How does a small protein grip a surface where greasy side chains, charged groups and the backbone of a strand lie close together? Here that surface belongs to a GIY-YIG nuclease family protein from Gammaproteobacteria, and the binder is a nanobody. All structures and binding outcomes are computed, not measured.

Target sequence: MKPKKEPMPGFIYIFRNFLNNNLIKVGLSKDPIARKKQLHTTGTELPMTIYHVWHVNNMRLAEQAAHDILRGHRVNNRREFFEIAPLPHFNEFERTNYDVTSEFLYTLTGLIEDGWDYLEIQYREASPKELHDIHYQAK

Starting nanobody: QLQLVESGGGLVQAGGSMRLSCAASGSISDYLMGWHRQAPGKQRELVAAIEGDFTAYDDSVKGRFTISRDNTKNTVYLQMNSLKVEDTAVYYCARETGYPFAKLYWGQGTQVTVSS

Here is the predicted structure of the unmutated complex.
């Protein structure tokens, strides 16, 4: 008997490291803007941009699926950080080239969505306005 | 469409100071901004980043360089003290485009040359 999918709506985000063109963070949040700000304050000094955000009907299932799809891209023992161009497929120039890594990042976004389609996870792109409203209306 | 214009570069002796400015044609208030540099034969690298009260620095410049901003002038600054010959590079200002699919707007760059 397969367990029923419990609704757990929220967001799946991709943050891209402003310092390292080849590094992303893929995670879940009910407030992606707040999550980004937390990374700035946790002593890691990770200057991140918000690359993409999806609203999903089940954050934990969607995150697990995304991490499984990106398994070969995972950095070391860090569960949430991924290289866009993982070794050994790319040389040092390709792994640091902004345009090359951006092309592959777009492809990774599509692979995540394909995996969610296969698992019948409901998702949509989050609008900039809804992210803004969630963050600034949470008094 | 956003324009970023760097100024303040030039020739300075080692140990000296220099202040770079980056004037934006639009708002900088809610965006991650930064200074990058590119020395001859090297890849462009981050020097400093700022967003709100958050700042981050490359280890090679910590304690010597200070990034700051003036949101009313849409301008970001880089105060460079105790300059070294190794700091010689073209310095570029960058601003994120913002969500979704954030990319970077780049300035044209300003040359900083540190002589010994």
């Amino acid at each position: 008997m397969k367990p029923k999918k419990e609704p757990m709506p929220g967001f799946i985000y991709i943050f891209r490291n402003f310092l390292n063109n080849n590094l992303i963070k893929v995670g879940l949040s009910k407030d992606p803007i707040a999550r980004k700000k937390q990374l700035h304050t946790t002593g890691t000094e990770l200057p991140m941009t918000i690359y993409h955000v999806w609203h999903v009907n089940n954050m934990r299932l969607a995150e697990q699926a995304a991490h499984d799809i990106l398994r070969g891209h995972r950095v070391n023992n860090r569960r949430e950080f991924f290289e866009i161009a993982p070794l050994p497929h790319f040389n040092e120039f390709e792994r640091t080239n902004y345009d090359v890594t951006s092309e592959f990042l777009y492809t990774l976004t599509g692979l995540i969505e394909d995996g969610w389609d296969y698992l019948e996870i409901q998702y949509r792109e989050a609008s900039p306005k809804e992210l803004h409203d969630i963050h600034y209306q949470a008094k | 469409q956003l324009q970023l214009v760097e100024s303040g570069g030039g020739l300075v002796q080692a140990g000296g100071s220099m202040r770079l400015s980056c004037a934006a044609s639009g708002s900088i208030s809610d965006y991650l901004m930064g200074w990058h540099r590119q020395a001859p034969g090297k890849q462009r690298e981050l020097v400093a980043a700022i967003e709100g009260d958050f700042t981050a620095y490359d280890d090679s410049v910590k304690g010597r360089f200070t990034i700051s901003r003036d949101n009313t002038k849409n301008t970001v600054y880089l105060q460079m003290n105790s300059l070294k010959v190794e700091d010689t590079a073209v310095y570029y200002c960058a601003r994120e485009t913002g969500y979704p699919f954030a990319k970077l707007y780049w300035g044209q760059g300003t040359q900083v040359t540190v002589s010994s």

Numbering runs sequentially along each chain. Each candidate makes swaps in the incumbent, the best nanobody so far, and is compared with it.

The binder's Leu32, in CDR1, rests against target Phe18 and Pro47, while its Glu51, in CDR2, forms a salt bridge with target Lys36. After L32M and E51L, does it bind more or less avidly? Far less avidly, the prediction says, and no reliable bound arrangement emerges. Losing the charge pair is a plausible cause, though either swap could be responsible.

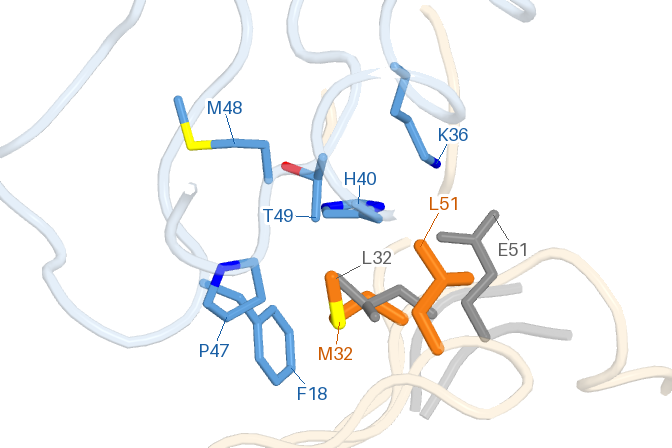
L32M and E51L near target Phe18, Lys36 and Pro47, with old side chains gray, new ones orange and target residues blue. In every panel, a dashed line is a polar contact in that particular model; some don't hold up in repeat predictions, and the text doesn't count them.

In CDR3, Pro100 only grazes the target, but Phe101 lies against target Tyr51, His52 and Tyr106 and shares a backbone hydrogen bond with that Tyr51. Does binding rise after P100D and F101L? No, predicted binding falls. Asp100 makes little contact, Leu101 keeps only target His52, and binder Tyr99 loses part of its hold on the strand. New salt bridges elsewhere apparently cannot compensate.

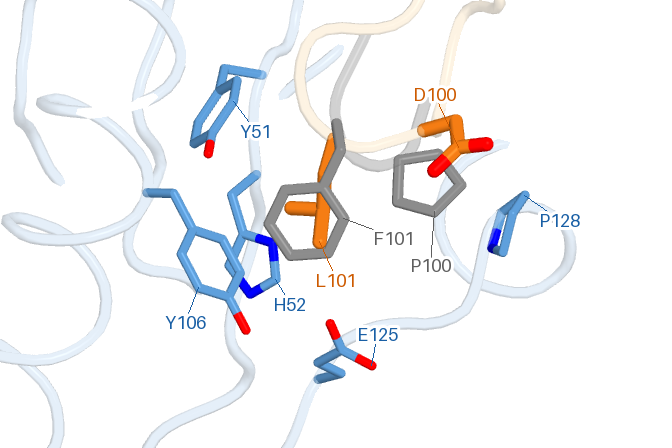
F101L and P100D beside target Tyr51, His52 and Tyr106.

Glu96, also in CDR3, leans on target Thr49, while binder Phe101 holds target Tyr51. With E96I and F101V, does binding drop? Yes, it is predicted to drop steeply, leaving no trustworthy complex. Valine may be too short to replace the ring, but its effect cannot be separated from that of Ile96.

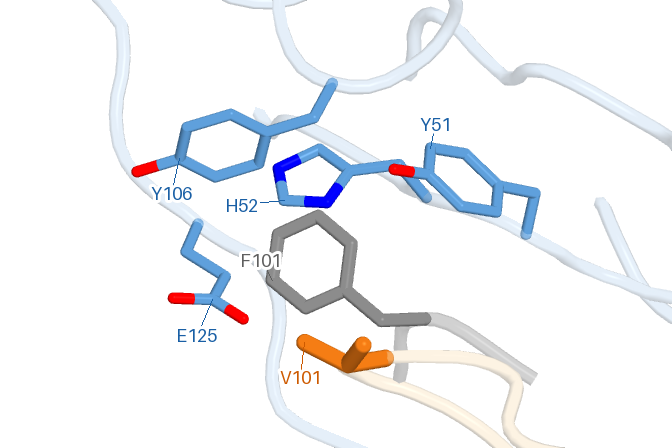
F101V with target Tyr51, His52 and Tyr106.

Phe54 in CDR2 touches target His40, Glu45 and Pro47. Leu104 in CDR3 meets target Phe18 and Tyr98, its backbone hydrogen-bonding to the latter. With F54H and L104F, would the binder hold on more firmly? No, less firmly in the model. His54 merely brushes target Thr41, and Phe104 keeps both neighbors but loses the hydrogen bond. Either loss could explain the decline.

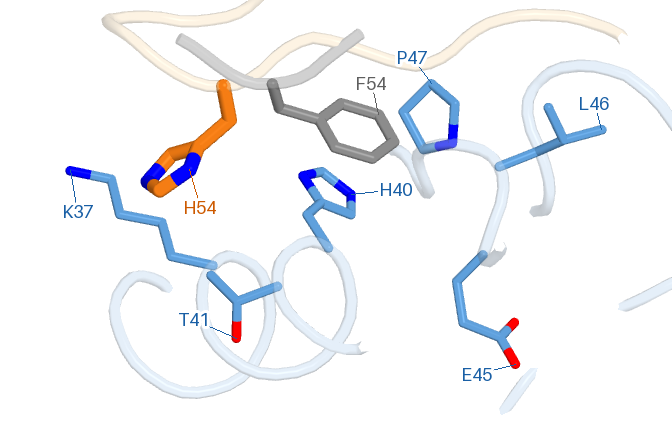
F54H near target His40, Thr41, Glu45 and Pro47.

Asp30 in CDR1 has no lasting contact, and Ala49 in CDR2 sits against target Phe18 and Pro47. After D30I and A49Y, is binding more or less avid? Less avid, as computed. Ile30 finds no steady partner, and Tyr49 has the same ones as alanine. Binder Ala102 gains a backbone hydrogen bond, but binder Phe54 loses target Pro47, perhaps crowded by the new ring.

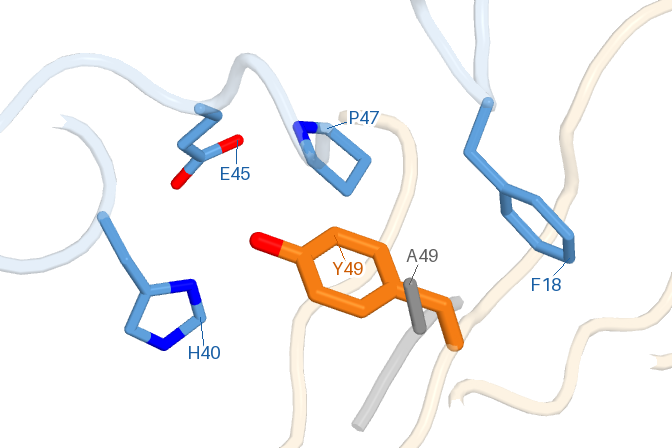
A49Y beside target Phe18 and Pro47.

Tyr99 in CDR3 nestles among target Ile50 through Val53, Ala126, Pro128 and Leu131, hydrogen-bonding to the backbones of Val53 and Ala126. Binder Glu51 pairs with target Lys36. Does binding rise after E51D and Y99V? No, predicted binding plunges, and the binder cannot be placed with confidence. Aspartate keeps the charge but may lack the reach, while valine cannot supply tyrosine's hydroxyl.

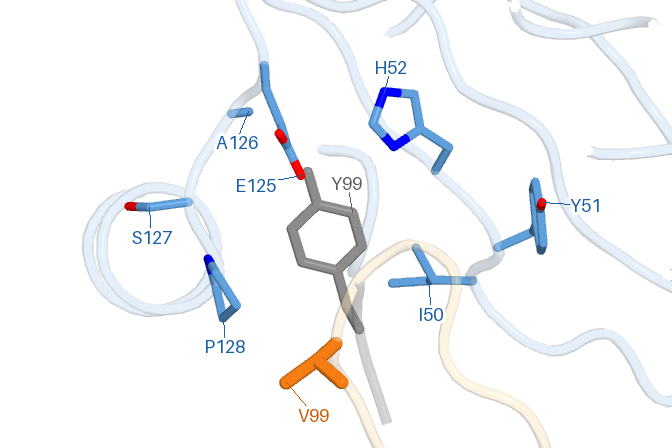
Y99V among target Ile50, His52, Ala126 and Pro128.

Ala56 in CDR2 skims target Glu45, and Lys103 in CDR3 skims target Tyr98. With A56G and K103V, does binding drop? Yes, it is expected to drop. Both new residues remain marginal, and framework His36 loses target Phe18. These small changes do not clearly explain the result.

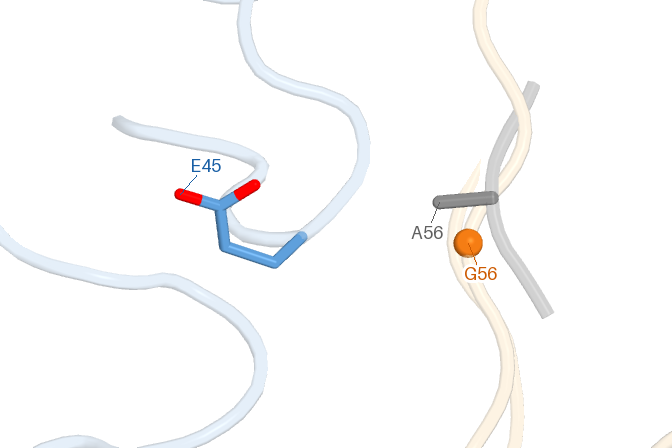
A56G near target Glu45.

Binder Phe54 covers target His40, Glu45 and Pro47, and binder Tyr99 spans the space between target Val53 and Ala126. With F54Y and Y99G, would the binder hold on more firmly? No, the modelled grip is about the same, and the incumbent stays. Tyr54 meets target His40, Leu46 and Pro47, while Gly99 hardly touches anything. Binder Pro100 gains target Glu125, and binder Phe101 gains target Thr109 and a hydrogen bond to target His52. These gains may offset the missing ring, so a residue with many contacts need not be indispensable.

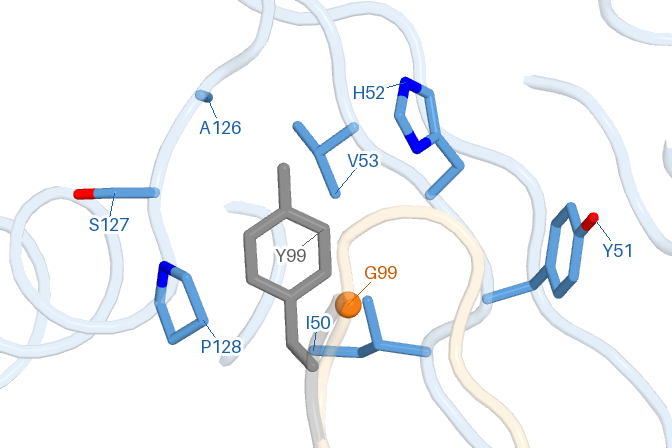
Y99G with target Ile50, Val53, Ala126 and Pro128.

Binder Tyr99 lines the target's strand, and binder Leu104 covers target Phe18 and Tyr98. After Y99W and L104D, is binding more or less avid? Much less avid, by prediction, with no dependable structure to inspect. Tryptophan may be too bulky, or aspartate costly to bury against aromatic rings.

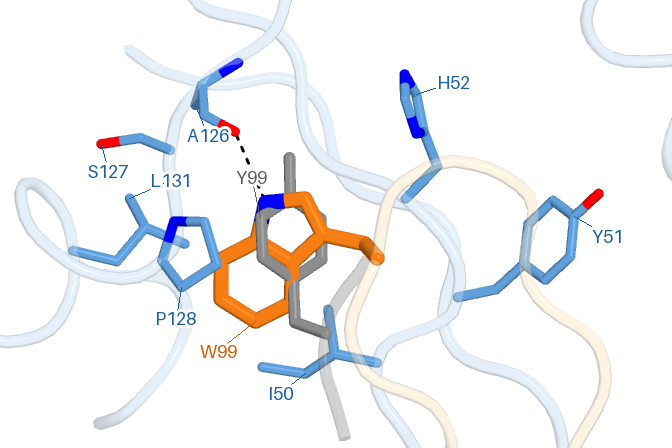
Y99W near target His52, Ala126, Pro128 and Leu131.

Binder Glu51 faces target Lys36, and binder Tyr99 bonds to target Val53 and Ala126. Does binding rise after E51K and Y99T? No, computed binding falls sharply, and no convincing complex forms. Since an earlier candidate tolerates losing Tyr99, repulsion between the new lysine and target Lys36 seems the likelier cause, though threonine may also fit badly.

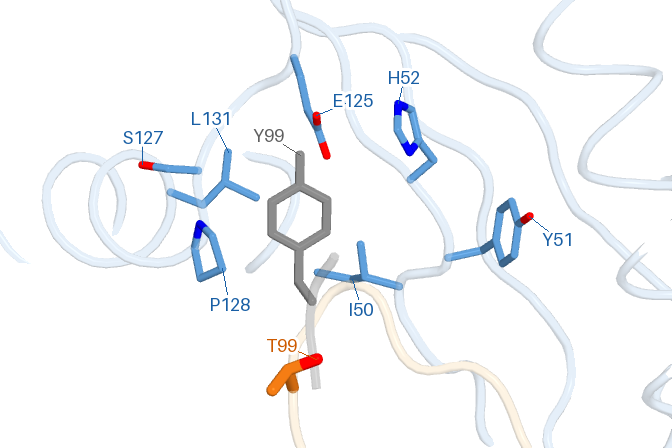
Y99T beside target Ile50, His52 and Pro128.

Binder Leu32 touches target Phe18 and Pro47, and binder Tyr99 still holds target Val53 and Ala126. With L32F and Y99H, does binding drop? No, predicted binding climbs, and this candidate becomes the incumbent. Phe32 adds target His40, Met48 and Thr49. His99 keeps target Ile50, Pro128 and Leu131 without the hydrogen bonds, while its loop neighbors again gain target Glu125 and Thr109. The broader side chain at 32 plausibly helps, but neither swap is tested alone.

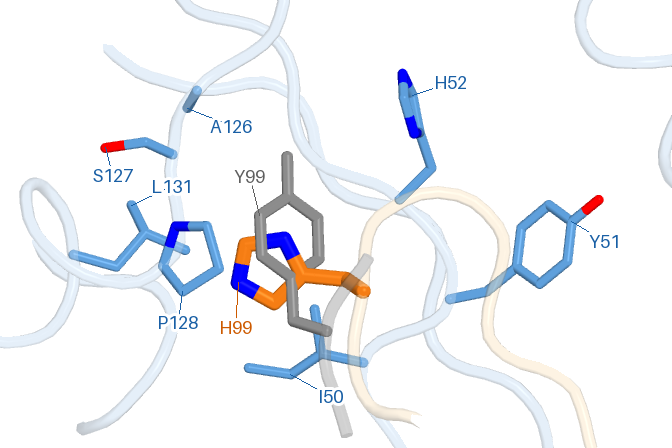
Y99H among target Ile50, Pro128 and Leu131.

Gly34 in CDR1 scarcely reaches target Phe18, and binder Phe101 now lies against target Tyr51, His52, Tyr106 and Thr109. With G34F and F101R, would the binder hold on more firmly? Yes, far more firmly in the model, and both swaps carry forward. Phe34 presses on target Phe18. Arg101 keeps the old contacts and adds hydrogen bonds to target His52 and Tyr106, plus a salt bridge with target Glu113. Binder His99 also bonds to target Val53. Arginine's long stem probably replaces the ring's packing while its tip reaches the acid, and Phe34 may fill a gap.

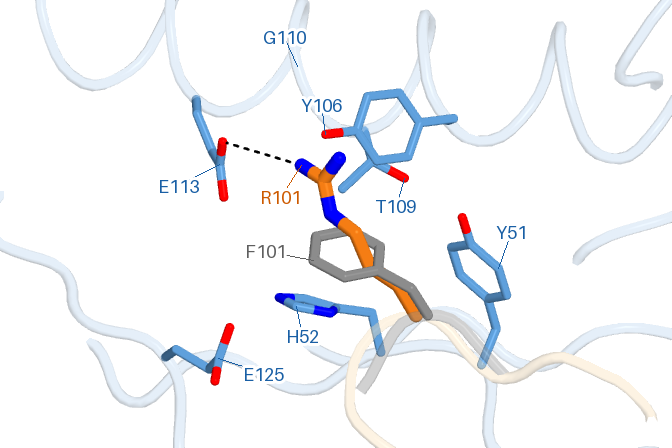
F101R with target Tyr51, His52, Tyr106 and Glu113.

Binder Phe32 touches target Phe18, His40 and Thr49, and binder Arg101 pairs with target Glu113. After F32Y and R101Y, is binding more or less avid? Far less avid, the model suggests. Tyr32 adds hydrogen bonds to target His40 and Met48. Tyr101 preserves the packing but loses the salt bridge and the bonds to target His52 and Tyr106, and binder His99 slips off target Val53. The lost charge pair may outweigh the new bonds.

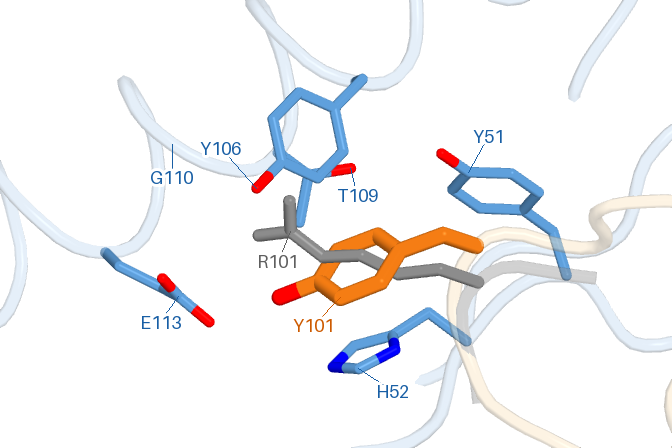
R101Y near target Tyr106, Thr109 and Glu113.

Binder Glu51 and Arg101 form salt bridges with target Lys36 and Glu113, respectively. Does binding rise after E51W and R101N? No, it is predicted to fall heavily, with no credible placement. Removing both charge pairs is the probable reason.

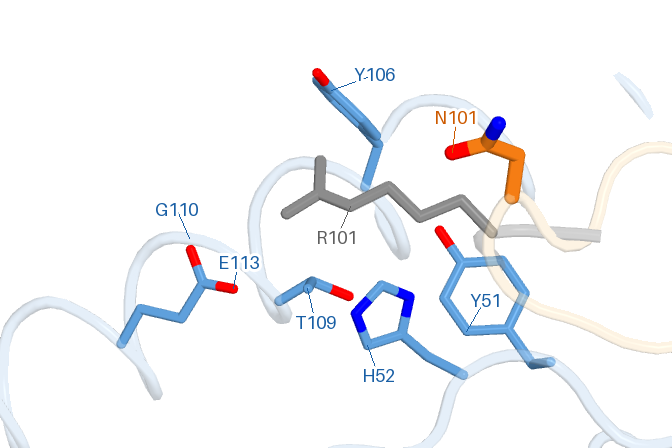
R101N beside target Tyr51, Tyr106 and Glu113.

Binder Phe32 spans target Phe18, His40 and Thr49, while binder Lys103 grazes target Tyr98. With F32M and K103M, does binding drop? Yes, computed binding drops greatly. Met32 retains only target Phe18, Met103 has no steady partner, and framework Gln43 loses target Phe93 and Thr96. Binder Asp30 gains contacts elsewhere, but a flexible chain seems a poor substitute for the flat ring.

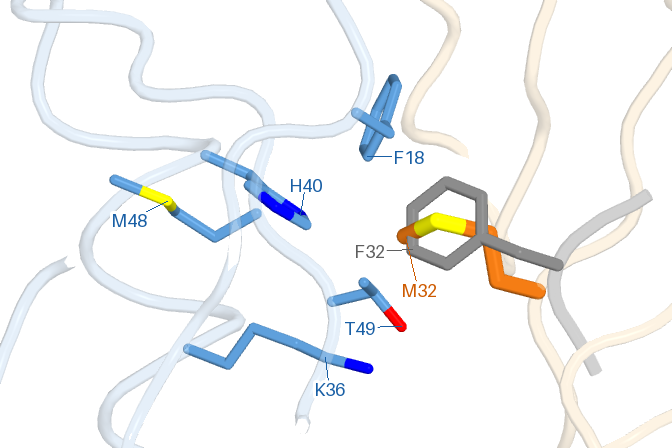
F32M with target Phe18, His40 and Thr49.

Binder Phe54 now rests on target Phe18 and His40, and Ala102 in CDR3 pairs backbones with target Tyr51. With F54Y and A102S, would the binder hold on more firmly? Yes, more firmly by prediction, making this the new incumbent. Both residues keep their contacts, and framework Gln43 gains a hydrogen bond to the backbone of target Asn97. Neither new hydroxyl has an evident target partner, so the cause is unclear.

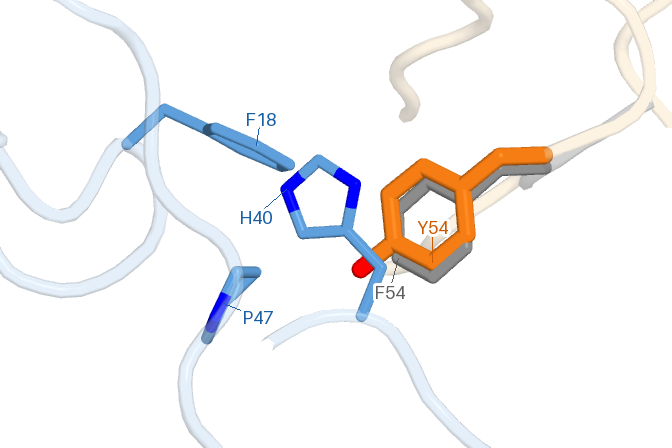
F54Y near target Phe18, His40 and Pro47.

Binder Phe32 meets target Phe18, His40 and Thr49, and binder His99 now bonds to the backbones of target Val53 and Ala126. After F32L and H99Y, which restore the starting residues, is binding more or less avid? Far less avid, as modelled. Both residues touch more of the target, yet binder Tyr54 and Ala56 lose target Phe18, and binder Gln43 loses its new bond. The wider fit may suffer, though the contacts hardly explain so large a fall.

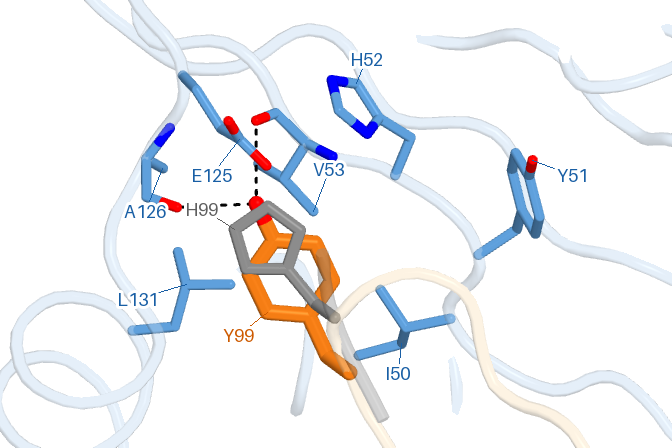
H99Y among target His52, Val53, Ala126 and Leu131.

The best design carries L32F, G34F, F54Y, Y99H, F101R and A102S. It is predicted to bind far better than the start, with a confidently modelled interface.

Final nanobody: QLQLVESGGGLVQAGGSMRLSCAASGSISDYFMFWHRQAPGKQRELVAAIEGDYTAYDDSVKGRFTISRDNTKNTVYLQMNSLKVEDTAVYYCARETGHPRSKLYWGQGTQVTVSS

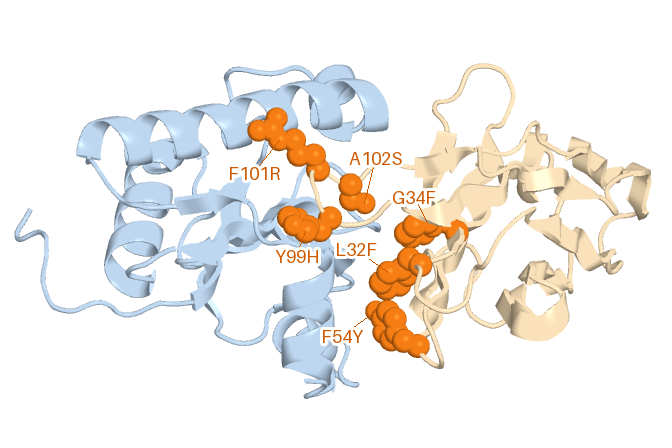
The final complex, with the target pale blue, the binder pale orange and side chains that differ from the start as orange spheres.

The predictions favor a binder that surrounds target Phe18 with aromatic rings: phenylalanine at 32 and 34 and tyrosine at 54. They favor glutamate at 51 for target Lys36 and arginine at 101 for target Glu113, with the backbone of binder positions 101 and 102 bonded to target Tyr51. Histidine at 99 suits the strand when combined with binder Phe32, leucine at 104 covers target Tyr98, and framework Gln43 bonds to target Thr96 and Asn97. Because the swaps come in pairs, individual credit remains an inference. With that caution, the predictions argue against replacing the binder's Glu51 or Arg101, trading its Phe32 for an aliphatic chain, adding bulk at 49 or putting an acid at 104.